The target is DNA polymerase III subunit delta.

Target sequence: MSDVLNVLAGLRRPRLLIRAARLGMSDYSRDRTLPRLISAHASKRPEETVRYLLEAEAKAECGRRDGNAGYSPARHIEILIALMAEARLIPRGPTAV

Starting minibinder sequence: PSEAEKERTVAQQLEVLRFILRAAAKGHISDPRFVREMRDIYRAIKNGDEDAEVAFAKALNDD

Folding the sequences together gives this model.
């Protein structure tokens, strides 16, 4: 099984943030969203993209939990949208089960 | 310091609520009852309703 999918499946985030992310998924555009979130890493394969998004999400979550003044819930929700959308593109075939 | 943190928390709550309401305005409504609840909470927090602030803060931190 892909290690990034295992990490993603184990994430625990407030239900309201996840619900907000689901609402935003229909607006997700890979070409518009990824450059804003992960800059130079944006054009990679979905599994590689998810690795960079998980790093960005981990930093945002630390900011949320620590009350960091630079924390943006809107940006955090966009990262979660991209994570869910990109994860759907990763094959879970024979290597997963 | 603590007062600044409380003001920042309310601002972050409003930011989440605005995100949800913008998505609803674009026609991404998959749950009309949820959207109405969020709109009512947004108005209550904007009007200084502390019970709404406490309830919404719990929703934002329930892992």
């Amino acid at each position: 099984m892909s290690d990034v999918l295992n990490v993603l499946a184990g994430l625990r985030r407030p239900r309201l943030l996840i619900r907000a992310a689901r609402l935003g998924m229909s607006d997700y555009s890979r070409d518009r969203t990824l450059p804003r979130l992960i800059s130079a890493h944006a054009s990679k394969r979905p599994e590689e993209t998810v690795r960079y998004l998980l790093e960005a999400e981990a930093k945002a979550e630390c900011g949320r939990r620590d009350g960091n003044a630079g924390y943006s819930p809107a940006r955090h929700i966009e990262i979660l949208i991209a994570l869910m959308a990109e994860a759907r593109l990763i094959p879970r075939g024979p290597t997963a089960v | 310091p603590s007062e600044a943190e409380k003001e920042r928390t309310v601002a972050q709550q409003l930011e989440v609520l605005r995100f949800i309401l913008r998505a609803a305005a674009k026609g991404h409504i998959s749950d009309p009852r949820f959207v109405r609840e969020m709109r009512d909470i947004y108005r209550a927090i904007k009007n200084g309703d502390e019970d709404a602030e406490v309830a919404f803060a719990k929703a934002l931190n329930d892992d």

Every structure and every effect on binding described here is predicted by computation, not measured.

Q: What happens when the binder takes the loop substitution His28Lys?

A: Predicted binding is essentially unchanged, and the starting design remains the reference, the best design so far. His28 hydrogen-bonds to target Ser26 and Asp27, whereas lysine finds no lasting partner, which suggests that these bonds add little.

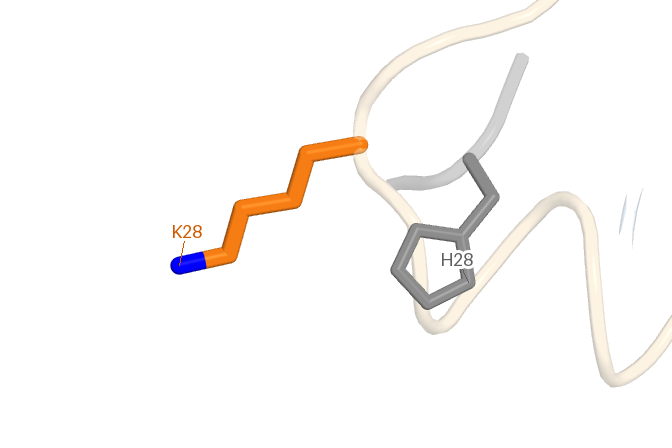
His28Lys is shown with the old binder overlaid on the new pose, the old side chain gray and the new one orange; target residues, blue in close-ups, are too distant to appear. In every panel, a dashed line is a polar contact in that particular model; the text counts only contacts that most of the models share.

Q: How does Ala59Val, in the binder's third helix, fare?

A: It brings a predicted gain and becomes the reference. Alanine only grazes target Pro14 and Leu16, while valine rests against Leu16. The larger nonpolar side chain probably covers that leucine better.

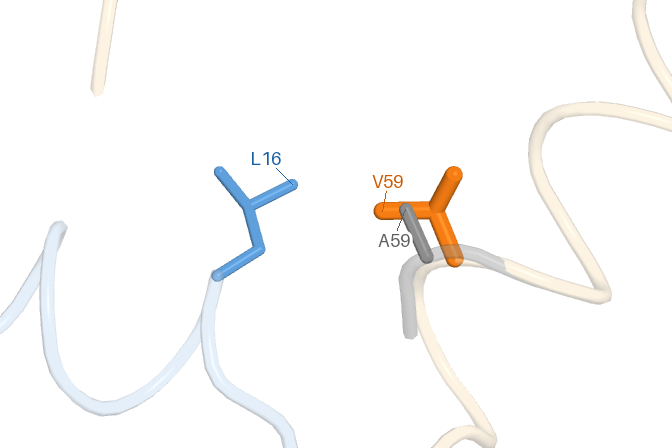
Binder substitution Ala59Val is shown beside target Leu16.

Q: What follows from Phe19Ala in the binder's first helix?

A: The result is a large predicted loss, so Phe19 stays. Its ring lies against target Ala20, Gly24 and Ile77, and with alanine the binder cannot be placed reliably. The small target residues likely leave a hollow that a ring fills and a methyl group cannot.

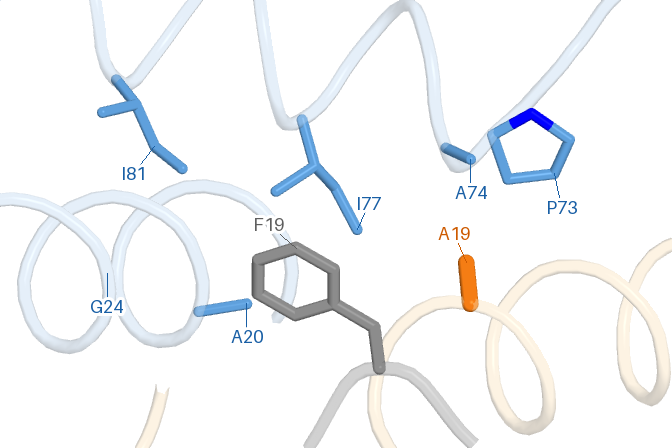
Binder substitution Phe19Ala is shown among target Ala20, Gly24, Ile77 and Ile81.

Q: What is the effect of Ile29Phe, in the loop after the binder's first helix?

A: This is a predicted gain, and the reference now carries Phe29 along with Val59. The contacts do not explain it. Ile29 touches target Leu23, yet phenylalanine has no consistent partner. The binder also shifts, separating its His28 from target Asp27 and breaking the hydrogen bond from its Asp62 to the backbone of target Arg15.

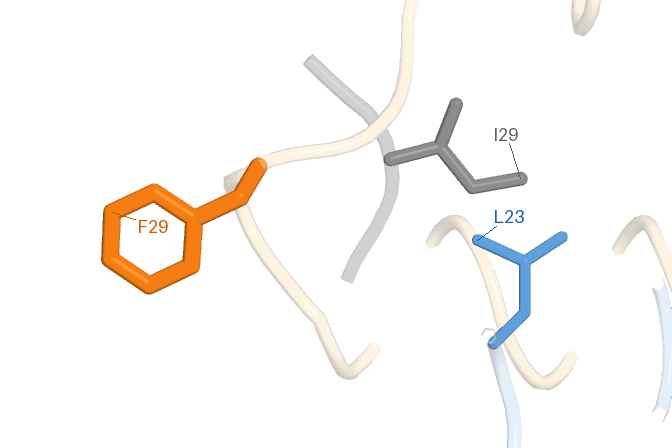
Binder substitution Ile29Phe is shown with target Leu23.

Q: How does a candidate combining His28Lys, Val59Ala and Asp63Gln compare?

A: It yields a predicted gain and becomes the reference, with Lys28, Phe29, Gln63 and the original Ala59. At the binder's tail, Asp63 forms a salt bridge with target Arg64 but sits near the negative Glu61. Neutral Gln63 instead lies along target Arg13 and Pro14 and makes a backbone hydrogen bond to Arg15.

Binder position 28 has no stable contact either way. Ala59 only brushes target Leu16, while binder Leu60 settles against it. Relief of charge repulsion at the tail is a plausible cause, but this candidate alone cannot assign the credit.

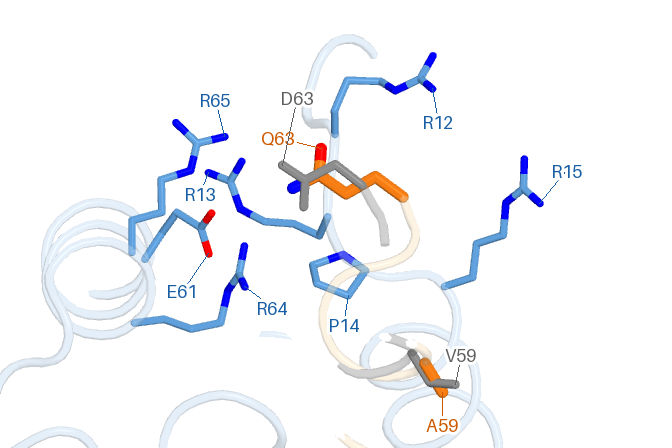
Binder substitutions Asp63Gln and Val59Ala are shown with target Arg13, Pro14, Arg15, Glu61 and Arg64.

Q: What does Ala23Gly do in the binder's first helix?

A: It causes a large predicted loss and is dropped. The alanine methyl touches target Leu23, and glycine has nothing to put in its place. Binder Ile20 also leaves target Leu16, although binder Lys28 reaches target Asp27. Both the missing contact and glycine's tendency to loosen helices may contribute.

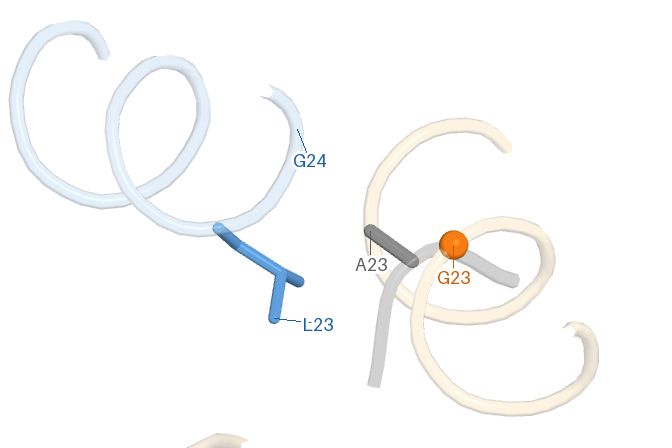
Binder substitution Ala23Gly is shown beside target Leu23 and Gly24.

Q: What comes of making Arg8Glu, Glu15Asp and Phe34Leu together?

A: A large predicted loss follows, and the reference stands. In the binder's first helix, Arg8 touches target Ala69, while Glu15 hydrogen-bonds to target Ser72 and the Ala74 backbone. Phe34, in its second helix, covers target Leu16 and Arg19. The candidate has no dependable bound arrangement, and the charge reversal, shorter acid and missing ring cannot be judged separately.

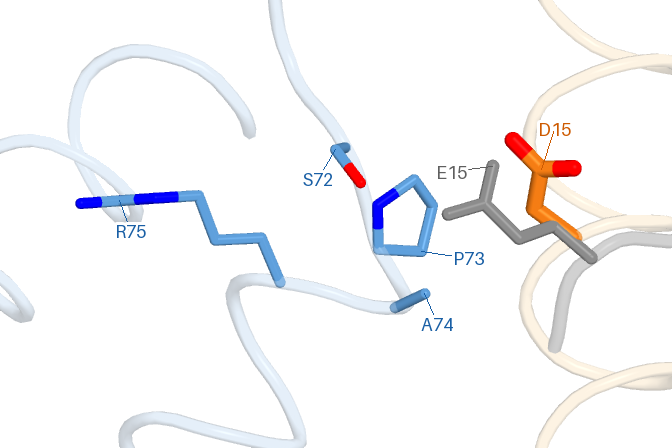
Binder substitution Glu15Asp is shown with target Ser72, Pro73, Ala74 and Arg75.

Q: How does the binder respond to Gln12Glu, Val16Thr and Gln63Asp?

A: It suffers a large predicted loss, and none is kept. In the first helix, Gln12 hydrogen-bonds to the backbone of target Tyr71 and touches Pro73, whereas glutamate only skims Tyr71. Binder Thr16 retains valine's contact with target Pro73. At the tail, aspartate loses the bond to target Arg15 and scarcely reaches Arg13 and Pro14.

Binder Glu15 also loses its bond to target Ser72, and new contacts, such as binder Ile20 with target Ile77, apparently do not compensate. The added negative charges may be responsible, but neither is isolated here.

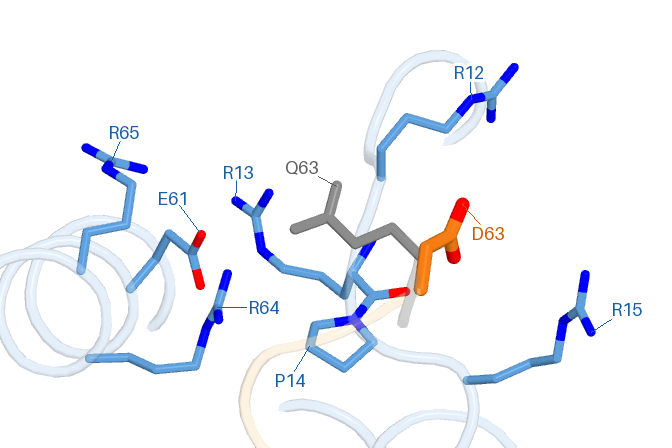
Binder substitution Gln63Asp is shown with target Arg13, Pro14, Arg15 and Glu61.

Q: Where does Ala23Leu leave the binder?

A: It gives a predicted loss, so alanine remains. Leucine meets target Gly24 and Ile81 instead of Leu23. Binder Ile20 gains target Ile77, but binder Glu15 loses its hydrogen bonds to target Ser72 and Ala74. The extra bulk may nudge the first helix out of position. Taken with the glycine result, this suggests a site sized for alanine.

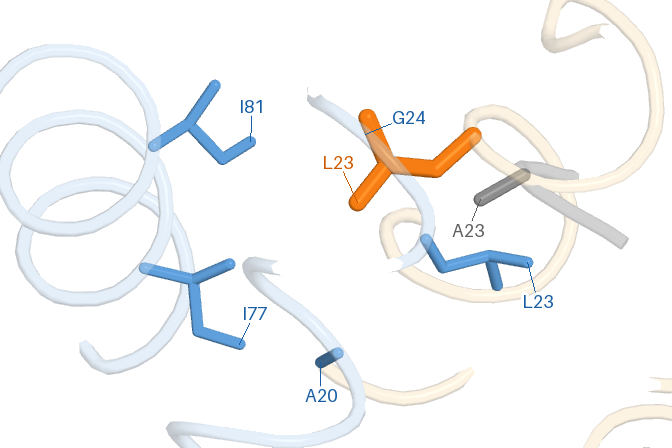
Binder substitution Ala23Leu is shown among target Leu23, Gly24, Ile77 and Ile81.

Q: What is the outcome of Phe19Met, Phe56Tyr and Asp62Gln in one candidate?

A: The set is discarded after a large predicted loss. In the reference, Phe19 nestles among target Ala20, Ile77, Glu78 and Ile81, binder Phe56 touches target Leu16, and binder Asp62 pairs its backbone with that of target Arg15. No reliable complex emerges for the candidate. Removing a ring or bringing a hydroxyl to a nonpolar patch could each be costly.

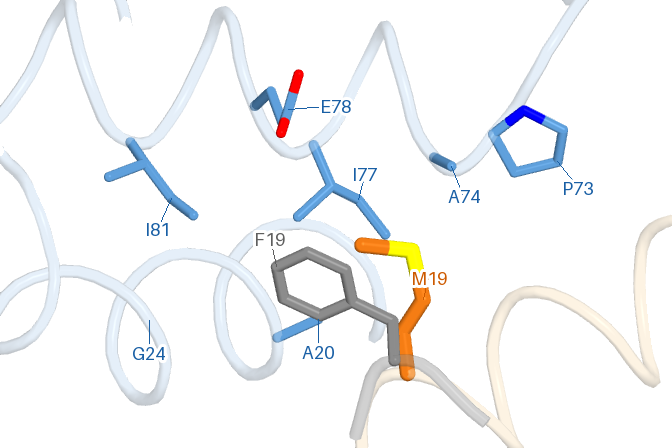
Binder substitution Phe19Met is shown with target Ala20, Ile77, Glu78 and Ile81.

Q: What does Gln63Asp do on its own?

A: It produces a large predicted loss, and Gln63 is retained. Aspartate still touches target Pro14 but gives up the Arg13 contact and the hydrogen bond to Arg15. It forms salt bridges with target Arg64 and Arg65, at the price of approaching Glu61. Repulsion and lost contacts seem to outweigh those bridges, and this isolated reversal supports a role for Gln63 in the earlier combined gain.

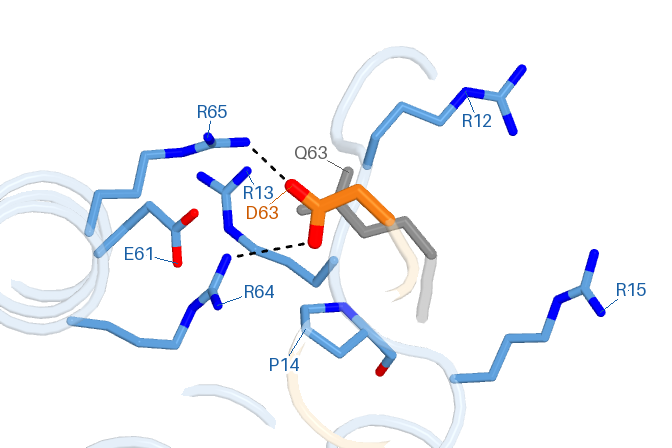
Binder substitution Gln63Asp is shown with target Pro14, Arg15, Glu61, Arg64 and Arg65.

Q: How does Glu15Leu, in the binder's first helix, turn out?

A: The predicted loss is large, and Glu15 stays. Glutamate lies against target Pro73 and Ala74 and hydrogen-bonds to Ser72 and the Ala74 backbone, while leucine holds none of these. Binder Arg8 and Gln12 lose contacts too, although Val16 gains some. A carboxylate likely suits this spot because a target helix begins here, exposing backbone NH groups.

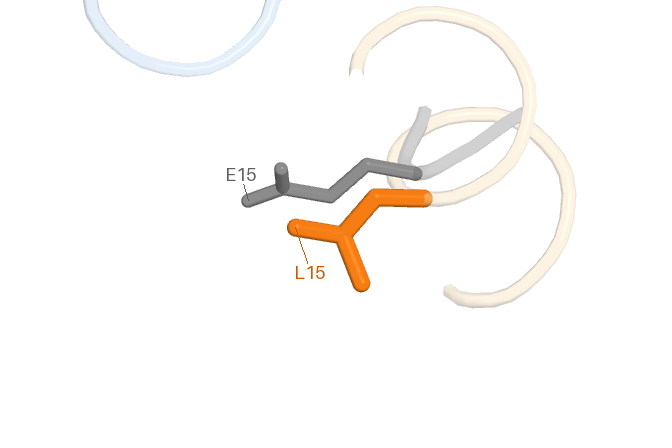
Glu15Leu is shown with the old binder overlaid on the new pose and no target residue near enough to draw.

Q: What results from Phe34Asn in the binder's second helix?

A: A large predicted loss rules it out. The ring spans target Leu16 and Arg19, whereas asparagine hardly reaches Arg19. The salt bridge from binder Asp31 to target Arg19 also disappears, despite new loop contacts from binder Lys28 and Phe29. The ring may both cover the leucine and hold the arginine in place.

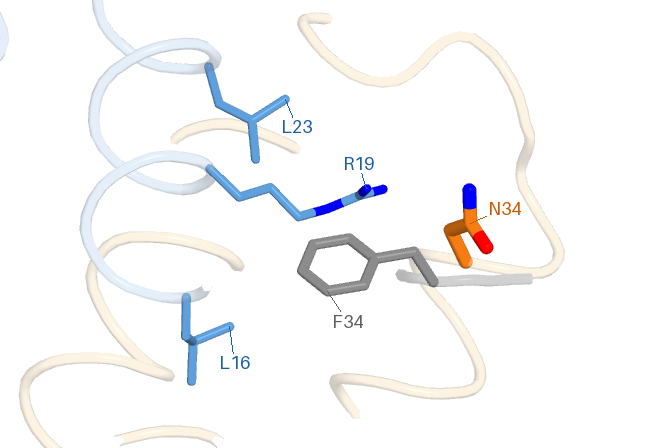
Binder substitution Phe34Asn is shown with target Leu16, Arg19 and Leu23.

Q: And what about Phe34Gln?

A: This too is a large predicted loss, leaving Phe34 in place. Glutamine hydrogen-bonds to target Arg19 but does not replace the ring's contact with Leu16. Binder Asp31 again loses its salt bridge, though binder Lys28 gains one with target Asp27. Both amides point to a need for nonpolar bulk here.

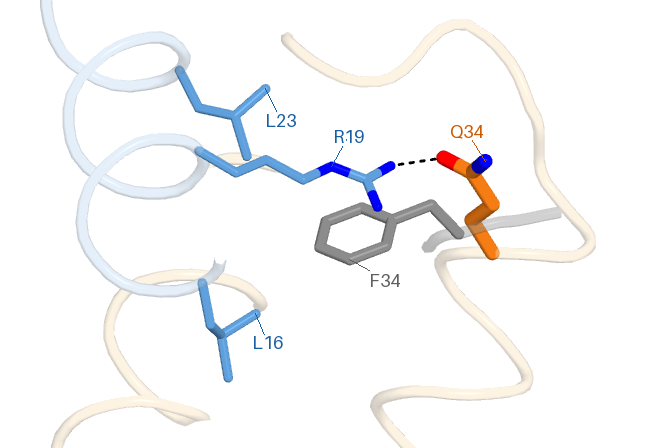
Binder substitution Phe34Gln is shown beside target Leu16, Arg19 and Leu23.

Q: How does Asp62Gln alone affect the binder?

A: Predicted binding stays about level, and the reference keeps Asp62. Either tail residue hydrogen-bonds through its backbone to the backbone of target Arg15, which probably explains why the side chain matters little. The earlier loss involving this substitution thus more likely stems from Phe19Met, Phe56Tyr or both.

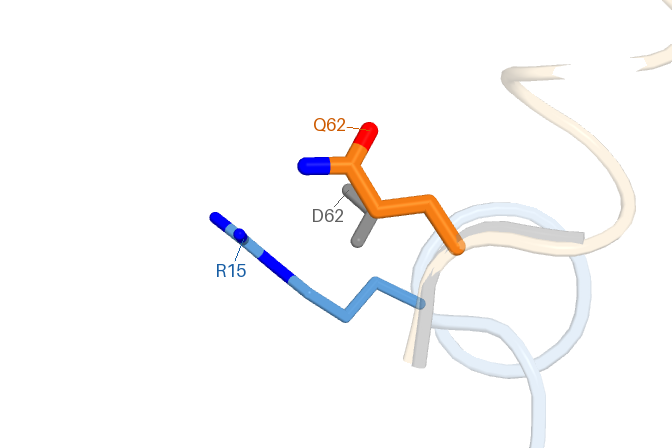
Binder substitution Asp62Gln is shown next to target Arg15.

Q: What happens with Arg8Tyr, Val16Leu and Ile20Arg, all in the binder's first helix?

A: They bring a large predicted loss and are not adopted. In the reference, Arg8 meets target Ala69, Val16 meets target Pro73, and Ile20 meets target Leu16 and Ala20. The candidate's placement is too uncertain to read contacts from. Arginine on a nonpolar patch is a reasonable suspect, though crowding by the other substitutions could also matter.

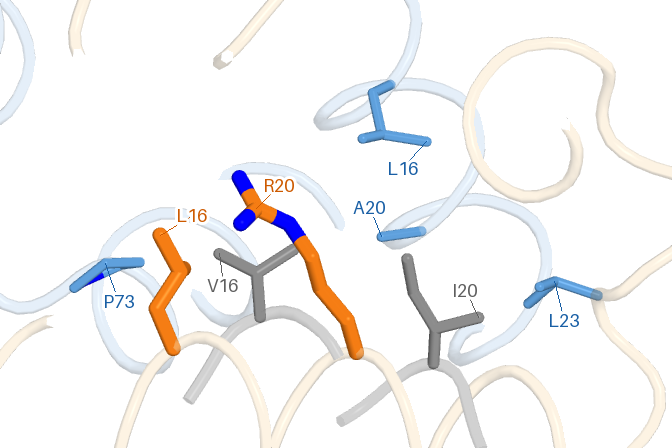
Ile20Arg and Val16Leu are shown with the candidate overlaid on the reference pose, near target Leu16, Ala20, Leu23 and Pro73.

Q: How do Glu15Thr, Met38Tyr and Gln63Arg perform together?

A: The candidate shows a large predicted loss and is set aside. No trustworthy pose is found for it. Threonine may be too short for binder Glu15's bonds to target Ser72 and Ala74, and arginine at the tail may be repelled by target Arg13 and Arg15. Met38, in the binder's second helix, only grazes target Leu16 to begin with. The individual effects remain unresolved.

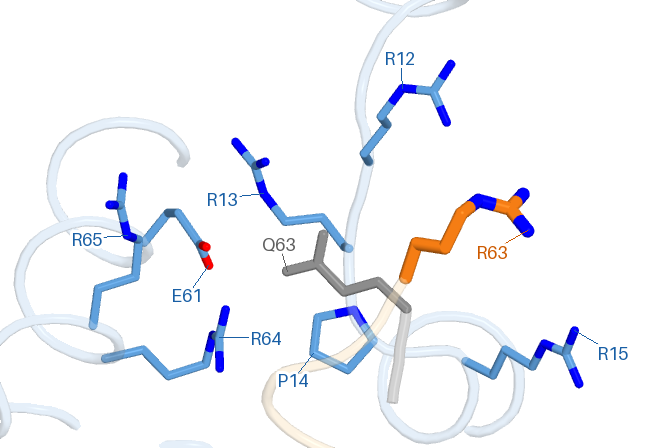
Binder substitution Gln63Arg is shown with target Arg12, Arg13, Pro14, Arg15 and Arg64.

Q: What do Arg8Glu, Phe34Asp and Leu60Tyr do as a set?

A: They lead to a large predicted loss, and the reference holds. The binder adopts a different pose, in which position 8 loses target Ala69 and position 34 trades target Leu16 and Arg19 for Leu23. Binder position 60, in the third helix, moves from target Leu16 to Met84, Ala87 and Arg88. Weaker nonpolar contact around Leu16 may underlie the move, but no single substitution can be blamed.

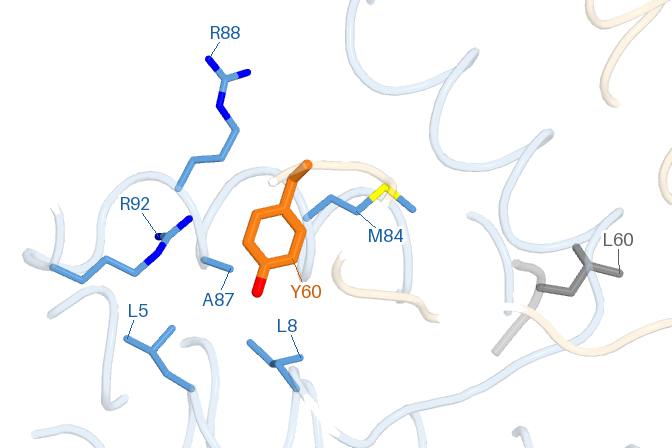
Leu60Tyr is shown with the old binder overlaid on the new pose, near target Met84, Ala87 and Arg88.

Q: What is the effect of Leu60Ala by itself?

A: It is a large predicted loss, so Leu60 stays. Leucine rests on target Leu16, whereas alanine, in a shifted pose, touches target Met84 and makes a backbone hydrogen bond to Arg88. Binder Val16 picks up target Leu16, and binder Gln12 loses its bond to target Tyr71. Leucine's fit at position 60 appears to help keep the whole binder aligned.

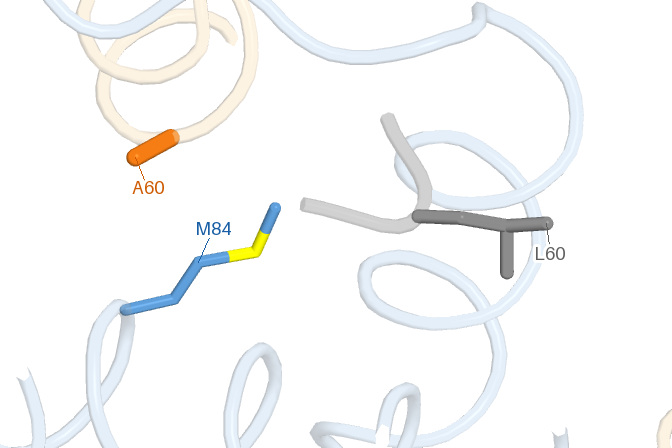
Leu60Ala is shown with the old binder overlaid on the new pose, beside target Met84.

The best design overall carries His28Lys, Ile29Phe and Asp63Gln. It shows a large predicted gain over the start, and its interface is modelled with confidence.

Final sequence: PSEAEKERTVAQQLEVLRFILRAAAKGKFSDPRFVREMRDIYRAIKNGDEDAEVAFAKALNDQ

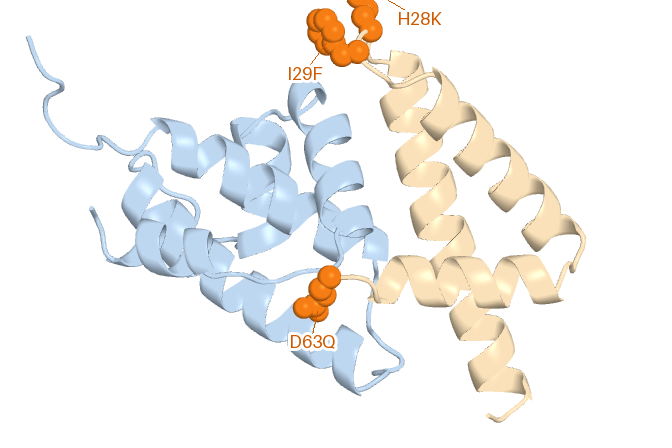
The final complex is shown with the target pale blue, the binder pale orange, and the side chains from His28Lys, Ile29Phe and Asp63Gln as orange spheres.

Against this target, the predictions favor a closely fitted nonpolar core. Binder position 19 suits an aromatic ring against target Ala20, Ile77 and Ile81, and position 23 suits alanine against target Leu23. Binder Ile20, Phe34, Phe56 and Leu60 surround target Leu16, with single substitutions supporting the ring at 34 and leucine at 60.

Around that core, the predictions favor binder Glu15 for hydrogen bonds to target Ser72 and Ala74, and neutral binder Gln63 beside target Arg13 to Arg15. The modelled interface also includes salt bridges from binder Lys26 and Asp31 to target Asp27 and Arg19, respectively, though neither is tested directly. Binder positions 28 and 62 tolerate the substitutions tried singly.

The predictions disfavor shrinking binder Phe19 or Leu60 to alanine, making position 34 polar, putting glycine or leucine at 23, replacing Glu15 with leucine, and placing aspartate at 63 near target Glu61, even when it gains salt bridges.